Editing a nanobody against a bacterial Aha1-like protein

The target is a bacterial protein annotated as containing an Activator of Hsp90 ATPase homologue 1/2-like C-terminal domain.

Target sequence: MQTIYHDLIINVSREKVFEAVSTPQGLNNWWTLHCKGKPGLNEKYNLYFGEGYDWFASLSKFDENEAIEFSMTDAMEEWLPTSFGFILKQENGDRTSVQFYHKNWNEVSQEFRIASYCWANLLRELKQYLEKGIITPFEDRN

Starting nanobody sequence: EVQLVESGGGLVQAGGSLRLSCVASGITVRNSPLAWYRQPPGNERDWVATILGIFTLSADSVKGRFTVSRDNAKNTLYLQMNSLEPEDTATYYCWDYDREIWGQGTLVTVSS

Here is the predicted structure of the unmutated complex.
Amino acid sequence: MQTIYHDLIINVSREKVFEAVSTPQGLNNWWTLHCKGKPGLNEKYNLYFGEGYDWFASLSKFDENEAIEFSMTDAMEEWLPTSFGFILKQENGDRTSVQFYHKNWNEVSQEFRIASYCWANLLRELKQYLEKGIITPFEDRN
Amino acid sequence: EVQLVESGGGLVQAGGSLRLSCVASGITVRNSPLAWYRQPPGNERDWVATILGIFTLSADSVKGRFTVSRDNAKNTLYLQMNSLEPEDTATYYCWDYDREIWGQGTLVTVSS
Repeated sequence: MQTIYHDLIINVSREKVFEAVSTPQGLNNWWTLHCKGKPGLNEKYNLYFGEGYDWFASLSKFDENEAIEFSMTDAMEEWLPTSFGFILKQENGDRTSVQFYHKNWNEVSQEFRIASYCWANLLRELKQYLEKGIITPFEDRN
Repeated sequence: EVQLVESGGGLVQAGGSLRLSCVASGITVRNSPLAWYRQPPGNERDWVATILGIFTLSADSVKGRFTVSRDNAKNTLYLQMNSLEPEDTATYYCWDYDREIWGQGTLVTVSS
């Protein structure tokens, strides 16, 4: 089993980071085209990325303002066994340490390598959104 | 048998637009890591864009001008090329990473 890891600092409070990675409105500003769901352990999310990519996950970890994990329940085959999540730690001032992971990949495949790079770009866009209010149009995300 | 067939190339004026198609058979574009490459005259093939599921990547030289997409029902990969420049002149190829198969290519000529 293989895991993608990315660490970054986002210069806003962890409450703002948690809202952006947990709520439908938040996810729509940096990742999904349309999202439905509500934050809470075992809650189901619809993660819609356009025609043919109508995905679903459930929250397998939910510690408000501290941690959230999405376990895939309907997605493309390579993603189905995987879970991704965020662990947040408040730093001094309005700074948040963000630990991102995407675990349970079967191998370091082409899919894994592409996903690792795209996640890094998306997380940078999340940082720009939260720190500067910059929203990258959906067609330009990755 | 796996086949990739590109079409949509042609002669276009600088600043213009073209949409390339890559019709696949023997694979499913929905589930396959696929790419567009291009080969300028007298040069090596250069990576243009990759698509896998919800993820797309583009080379810096085409970012913001070219968009890769697919129609899963037609099993077709697309490359929408806008704001074309003479430097975009090349034969454009579809590539299947898993099977290491190229299409035959489609020629794009951008005139000044």

The target's site includes an aromatic cluster (Trp31, Phe49, Tyr53, Trp55 and Trp79), a loop bearing Met76, several glutamates, and a helical face running from Gln110 to Leu122. Numbering is sequential along each chain and follows no antibody scheme.

In the starting binder, CDR2 supplies most of the packing: Ile54 meets the aromatic cluster, while Thr50, Leu52, Phe55 and Leu57 lie along the helix. All structures and outcomes here come from computation, with no assay behind them. Each design edits the template, meaning the best binder so far.

Does I54V with F55L make a stronger binder, a weaker binder, or no change?

Prediction: A much weaker binder. In the template, binder Ile54 sits against the aromatic cluster, and Phe55 against target Trp79, Ile114, Ala115, Cys118 and Trp119. The design cannot be placed reliably on the target. Both replacements are hydrophobic but smaller, so size and shape may matter here.

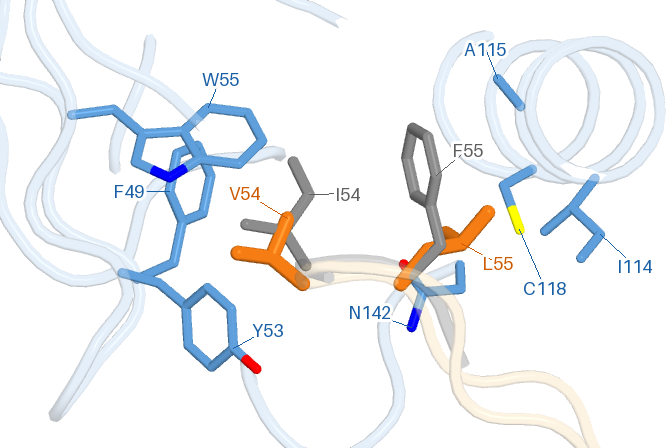
F55L and I54V overlaid on the template pose near target Phe49, Tyr53 and Cys118, with old side chains gray, new ones orange and target residues blue. Dashes in these pictures mark polar contacts in a single prediction; the discussion ignores those that don't recur across predictions.

Consider N31Y, L52I and G53D. Do they raise, lower, or preserve binding?

Prediction: They lower it sharply. Binder Leu52 originally contacts target Met76, Glu111 and Ile114, while binder Asn31 in CDR1 and Gly53 only graze Met76. No dependable complex emerges after the edits. Aspartate may crowd a spot suited to glycine, though its effect is not isolated.

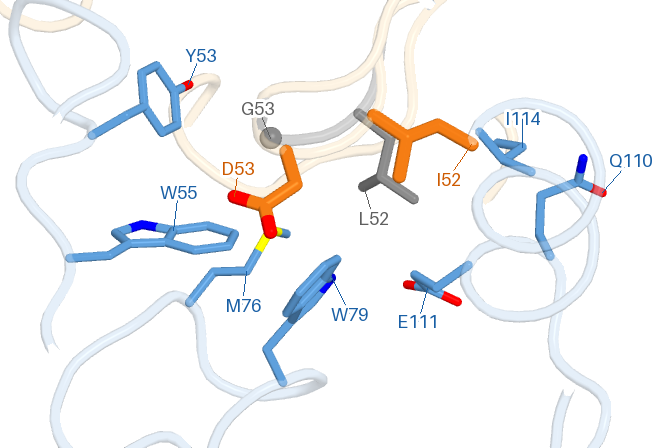
L52I and G53D overlaid on the template pose near target Tyr53, Met76 and Glu111.

For binding, is P33L with L52W an upgrade or a downgrade?

Prediction: A large upgrade, and the new template. In CDR1, binder Leu33 rests against target Gln110 and Glu111, which proline only brushes. Binder Trp52 keeps leucine's contacts with target Met76 and Glu111 and adds Glu78, Trp79 and Trp105. It gives up target Ile114, which binder Leu57 picks up. Both larger side chains plausibly fill unused space.

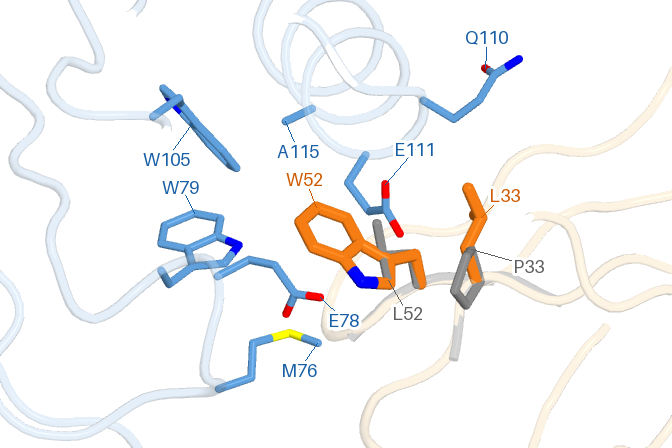
L52W and P33L with target Glu78, Trp79, Trp105 and Gln110.

Does F55M with Y97M compromise binding relative to the template?

Prediction: Yes, severely. Binder Phe55 normally nestles among target Trp79, Ala115, Cys118 and Trp119, and Tyr97 in CDR3 leans on target Gln110. The new contacts are uncertain, but flexible methionine may be a poor substitute for a flat, rigid ring at position 55.

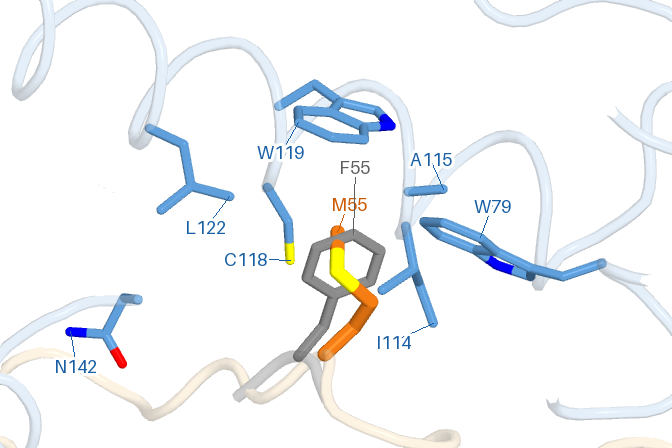
F55M with target Trp79, Cys118 and Trp119.

Where do T56A, Y97D and E100K together belong: stronger binder, weaker binder, or no change?

Prediction: Stronger binder, and all three carry forward. Binder Ala56 in CDR2 stays peripheral, Asp97 largely loses tyrosine's contact with target Gln110, and CDR3 position 100 has no lasting contact either way. Binder Leu33 and Phe55 gain target Ile114, Phe55 also reaches target Asn142, and Leu57 loses target Cys118. The edited residues' own contacts do not explain the gain, which may be indirect.

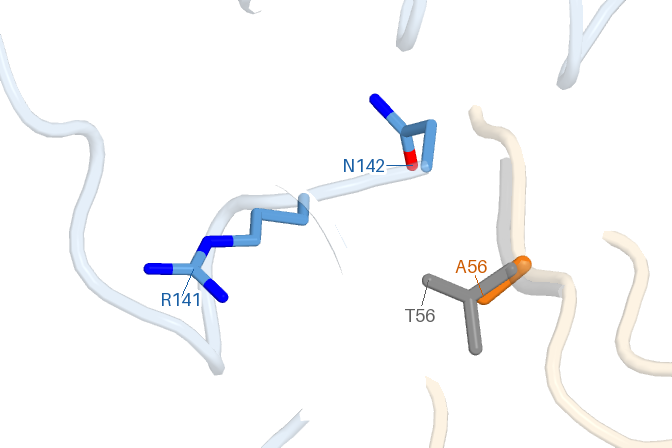
T56A with target Arg141 and Asn142.

Consider N31L, L33I and T50F. Is binding raised, lowered, or preserved?

Prediction: Lowered greatly. Binder Phe50 presses on target Ile114 and Cys118, where threonine only skims Ile114, and binder Asp97 gains a hydrogen bond to target Gln110. Position 31 stays marginal. However, binder Ile33, Phe55 and Leu57 lose target Glu111, Asn142 and Ile114, respectively. The new packing may come at the expense of a better fit nearby.

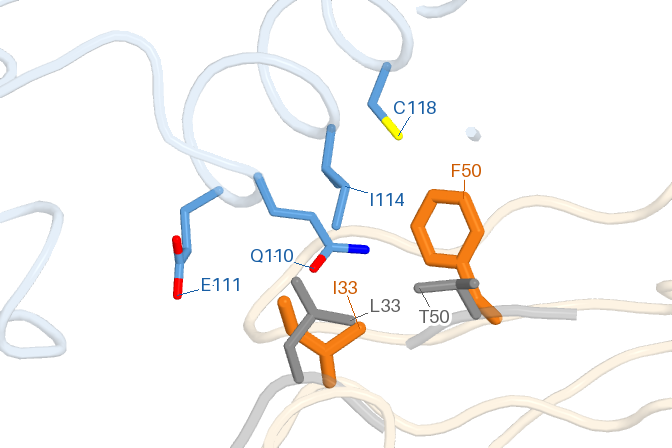
L33I and T50F with target Gln110, Glu111, Ile114 and Cys118.

Is I54T with F55Q an upgrade or a downgrade for binding?

Prediction: A steep downgrade. The template's Ile54 and Phe55 cover the target's aromatic cluster and adjoining helix, and the edited binder finds no convincing position. Burying polar groups without hydrogen-bond partners is costly, which could explain the loss.

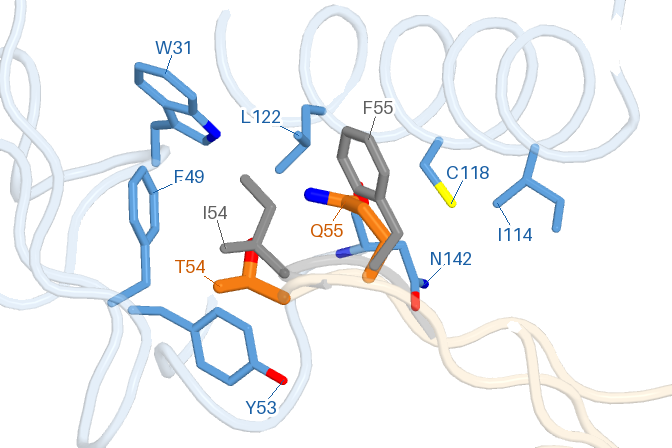
F55Q and I54T overlaid on the template pose near target Trp31, Phe49 and Cys118.

Do W52Y, I54P and A56G compromise binding?

Prediction: Yes, heavily. Binder Tyr52 hydrogen-bonds to target Trp79 and gains Ile114, but lacks tryptophan's contacts with Glu78 and Trp105. Binder Pro54 loses target Tyr53, and Gly56 remains peripheral. Binder Phe55 trades target Ile114 and Asn142 for Leu122. Reduced aromatic coverage may contribute, and proline and glycine could also reshape CDR2.

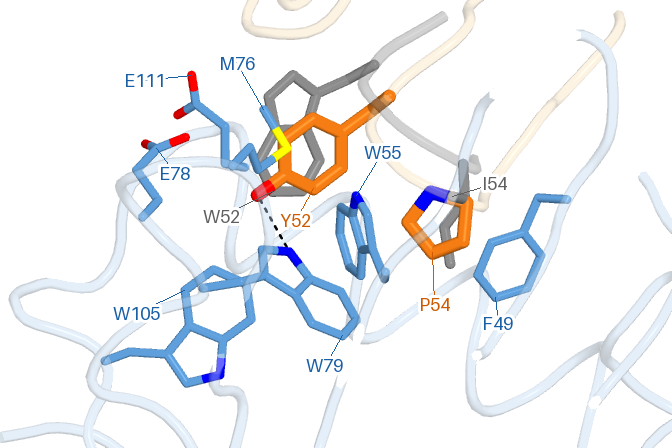
W52Y and I54P with target Phe49, Glu78, Trp79 and Trp105.

Which bin fits G53Q with D98S: stronger binder, weaker binder, or no change?

Prediction: A far weaker binder. Serine removes the negative charge that binder Asp98 in CDR3 holds near target Glu111, which looks helpful. Yet glutamine adds bulk where binder Gly53 skims target Tyr53 and Met76. Crowding is possible, though the complex is too uncertain to show it.

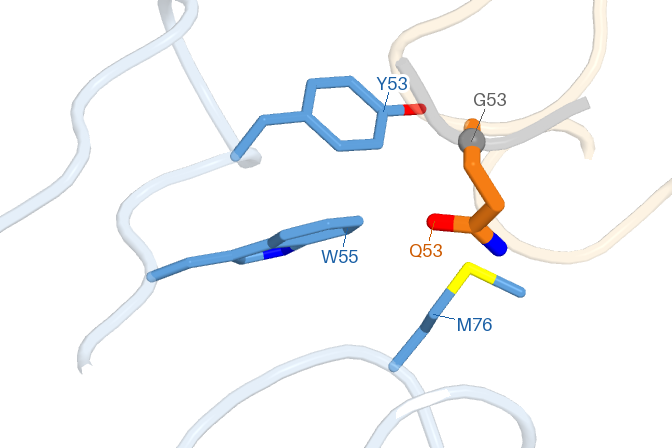
G53Q with target Tyr53, Trp55 and Met76.

Consider R30Y with R99N. Does the pair raise, lower, or preserve binding?

Prediction: It raises it, and this design becomes the template. In CDR1, binder Arg30 contacts target Gly52 and Tyr53. Tyrosine keeps the packing and backbone hydrogen bond with Tyr53, adds target Met76, and hydrogen-bonds to target Trp55. Binder Asn31 now hydrogen-bonds to the backbone of target Glu77. CDR3 position 99 makes no persistent contact in either form, so tyrosine's ring and hydroxyl offer a plausible explanation, although the edits are not tested separately.

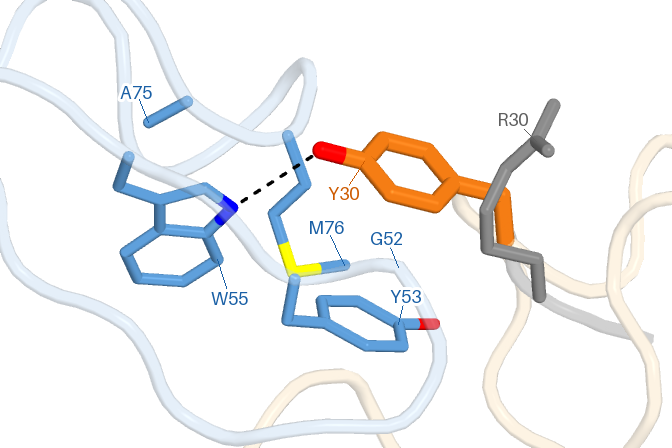
R30Y with target Tyr53, Trp55 and Met76.

For binding, is Y30N with F55D an upgrade or a downgrade?

Prediction: A major downgrade. The binder gives up one ring against target Tyr53 and Met76 and another against Trp79 and the helix, and its placement becomes unreliable. Asparagine may be too short, while aspartate would bring a charge into largely nonpolar surroundings.

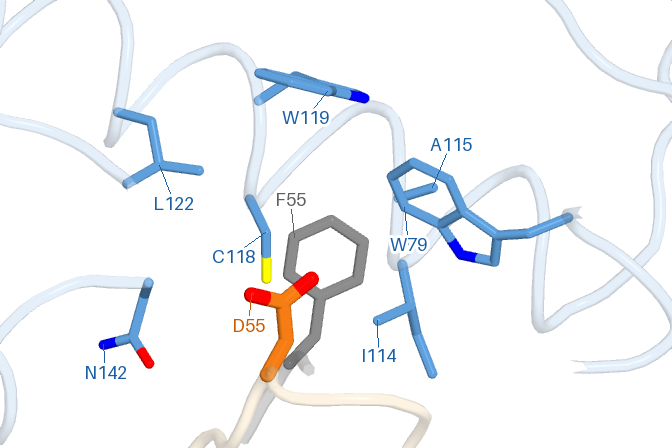
F55D overlaid on the template pose near target Trp79, Ile114 and Cys118.

Do N31L, G53S and L57N compromise binding relative to the template?

Prediction: Yes, substantially. The edits replace binder Asn31, the partner of target Glu77, enlarge binder Gly53, and put a polar group where binder Leu57 covers target Tyr117 and Cys118. Any of these could hurt, and there is no trustworthy bound structure to distinguish them.

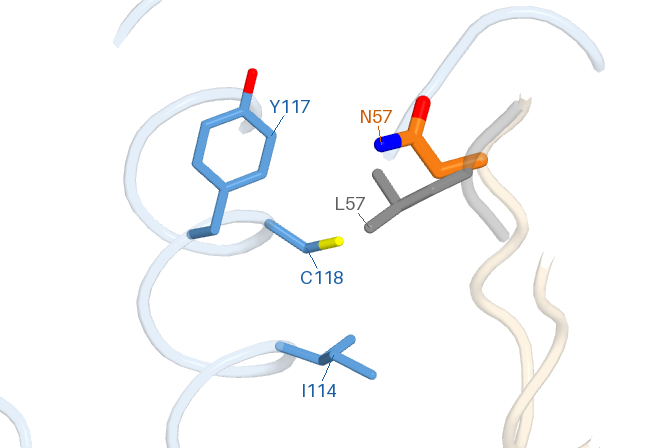
L57N overlaid on the template pose near target Ile114, Tyr117 and Cys118.

Does T50G with I54T give a stronger binder, a weaker binder, or no change?

Prediction: A much weaker binder. Binder Thr50 has only a light contact with target Ile114, whereas binder Ile54 engages the whole aromatic cluster. The new interface is unresolved. Threonine keeps isoleucine's branching but is smaller and polar, and probably suits those rings poorly.

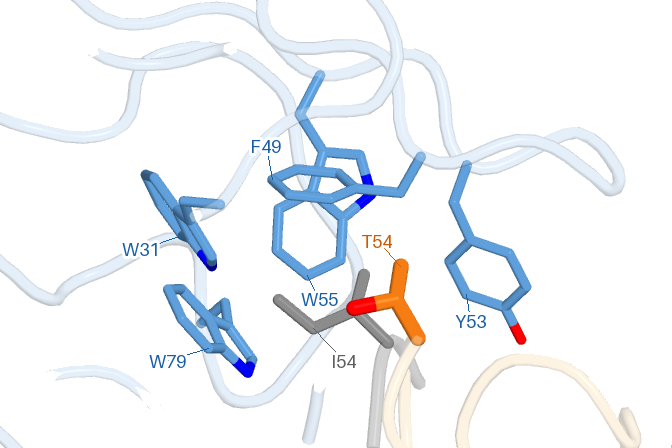
I54T overlaid on the template pose near target Trp31, Phe49, Tyr53, Trp55 and Trp79.

Consider Y30L, W52L and D98R. Do they raise, lower, or preserve binding?

Prediction: They lower it markedly. Binder Arg98 replaces a like-charge pairing with salt bridges to target Glu78 and Glu111. But binder Leu52 loses target Glu78, Trp79 and Trp105, binder Leu30 loses tyrosine's hydrogen bonds and target Met76, and binder Asn31 releases target Glu77. The salt bridges apparently cannot repay these losses.

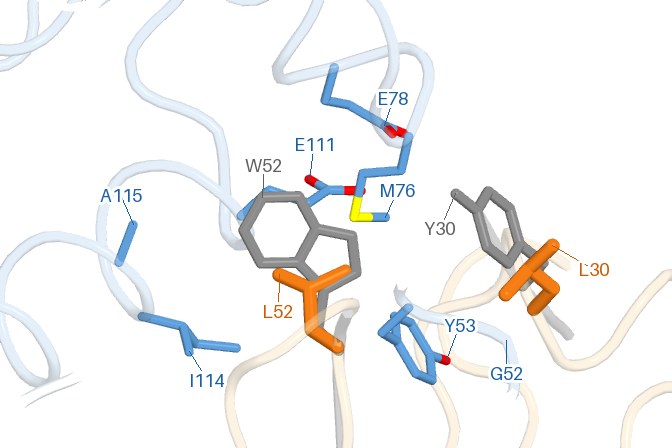
W52L and Y30L with target Tyr53, Met76, Glu78 and Glu111.

Is the design with Y30L, L57S and D97T an upgrade or a downgrade?

Prediction: A large downgrade. Binder Asp97 hardly reaches target Gln110, so the likelier costs are removing binder Tyr30's hydrogen bond to target Trp55 and binder Leu57's cover over target Tyr117 and Cys118. The model settles on no clear arrangement that could confirm this.

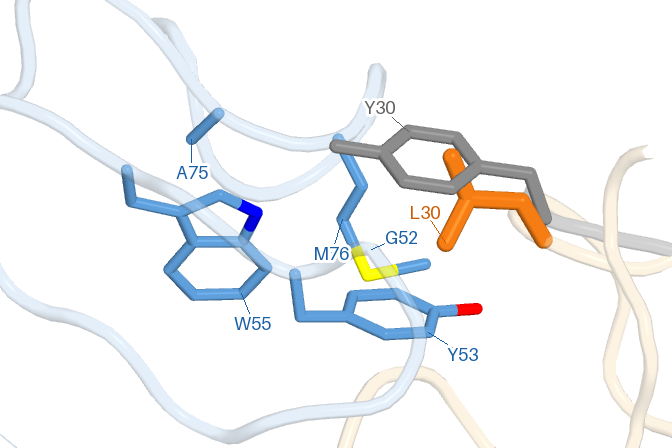
Y30L overlaid on the template pose near target Tyr53, Trp55 and Met76.

Does N31Y with T50L compromise binding?

Prediction: Yes, greatly. Binder Leu50 makes firmer contact with target Ile114 than threonine does, but binder Tyr31 loses asparagine's hold on target Glu77 and merely brushes Met76. Binder Tyr30 also loses target Trp55 and Met76, suggesting that the edits disturb the seating of CDR1.

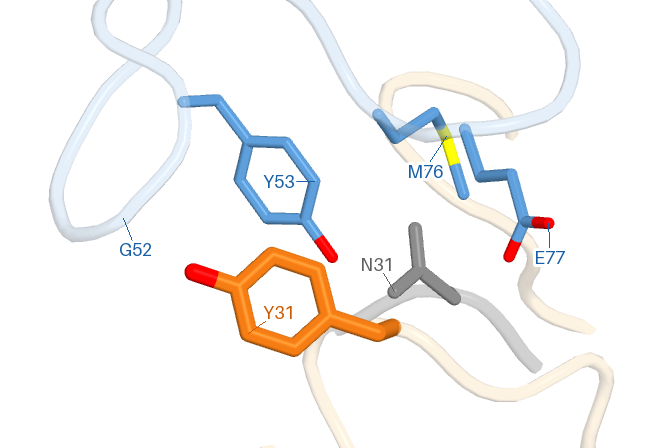
N31Y with target Tyr53, Met76 and Glu77.

How does Y30R with W52F sort: stronger binder, weaker binder, or no change?

Prediction: A far weaker binder. Binder Phe52 keeps target Met76, Glu78 and Glu111 but misses Trp79 and Trp105. Binder Arg30 contacts target Gly52 and Tyr53 without tyrosine's reach to Trp55 and Met76. Binder Asn31 loses target Glu77, and framework Arg70 loses a salt bridge to target Glu51. A single ring at position 52 may be too small, though either edit could contribute.

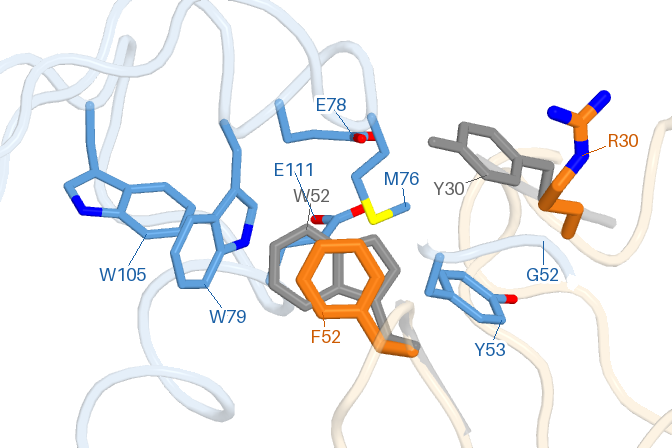
W52F and Y30R with target Tyr53, Met76, Trp79 and Trp105.

The best design carries R30Y, P33L, L52W, T56A, Y97D, R99N and E100K. It is predicted to bind far better than the starting nanobody, with a confidently modelled interface.

Final sequence: EVQLVESGGGLVQAGGSLRLSCVASGITVYNSLLAWYRQPPGNERDWVATIWGIFALSADSVKGRFTVSRDNAKNTLYLQMNSLEPEDTATYYCWDDDNKIWGQGTLVTVSS

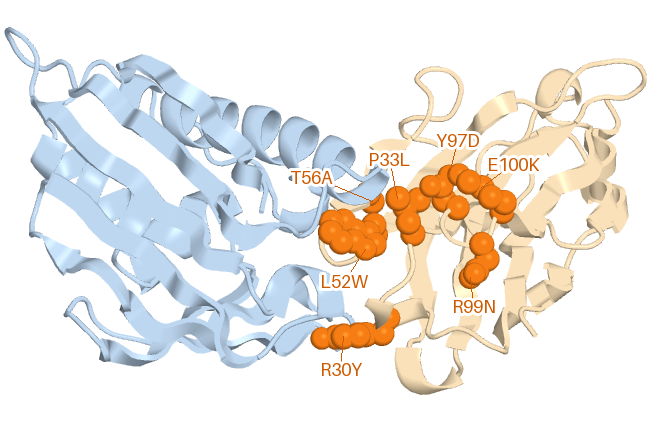
The final complex, with the target pale blue, the binder pale orange, and side chains that differ from the start as orange spheres.

The predictions favor a hydrophobic CDR2 with closely matched shapes. Binder Trp52 spans target Met76, Trp79 and Trp105, binder Ile54 fits the aromatic cluster, and binder Phe55 and Leu57 cover the helix. In CDR1, they favor Tyr30 for combined packing and hydrogen bonding, Asn31 for its hydrogen bond to the target's Glu77 backbone, and Leu33 against the helix. Framework Arg70 and Asn72 add polar contacts around target Glu51 and Tyr53.

Because every design combines edits, these preferences are inferences. The predictions argue against smaller or polar replacements at binder positions 52, 54, 55 and 57, added bulk at Gly53, and swapping Thr50 for glycine or a large hydrophobic residue. They favor preserving the aromatic and hydrophobic fit, even over gaining a salt bridge or an extra hydrogen bond.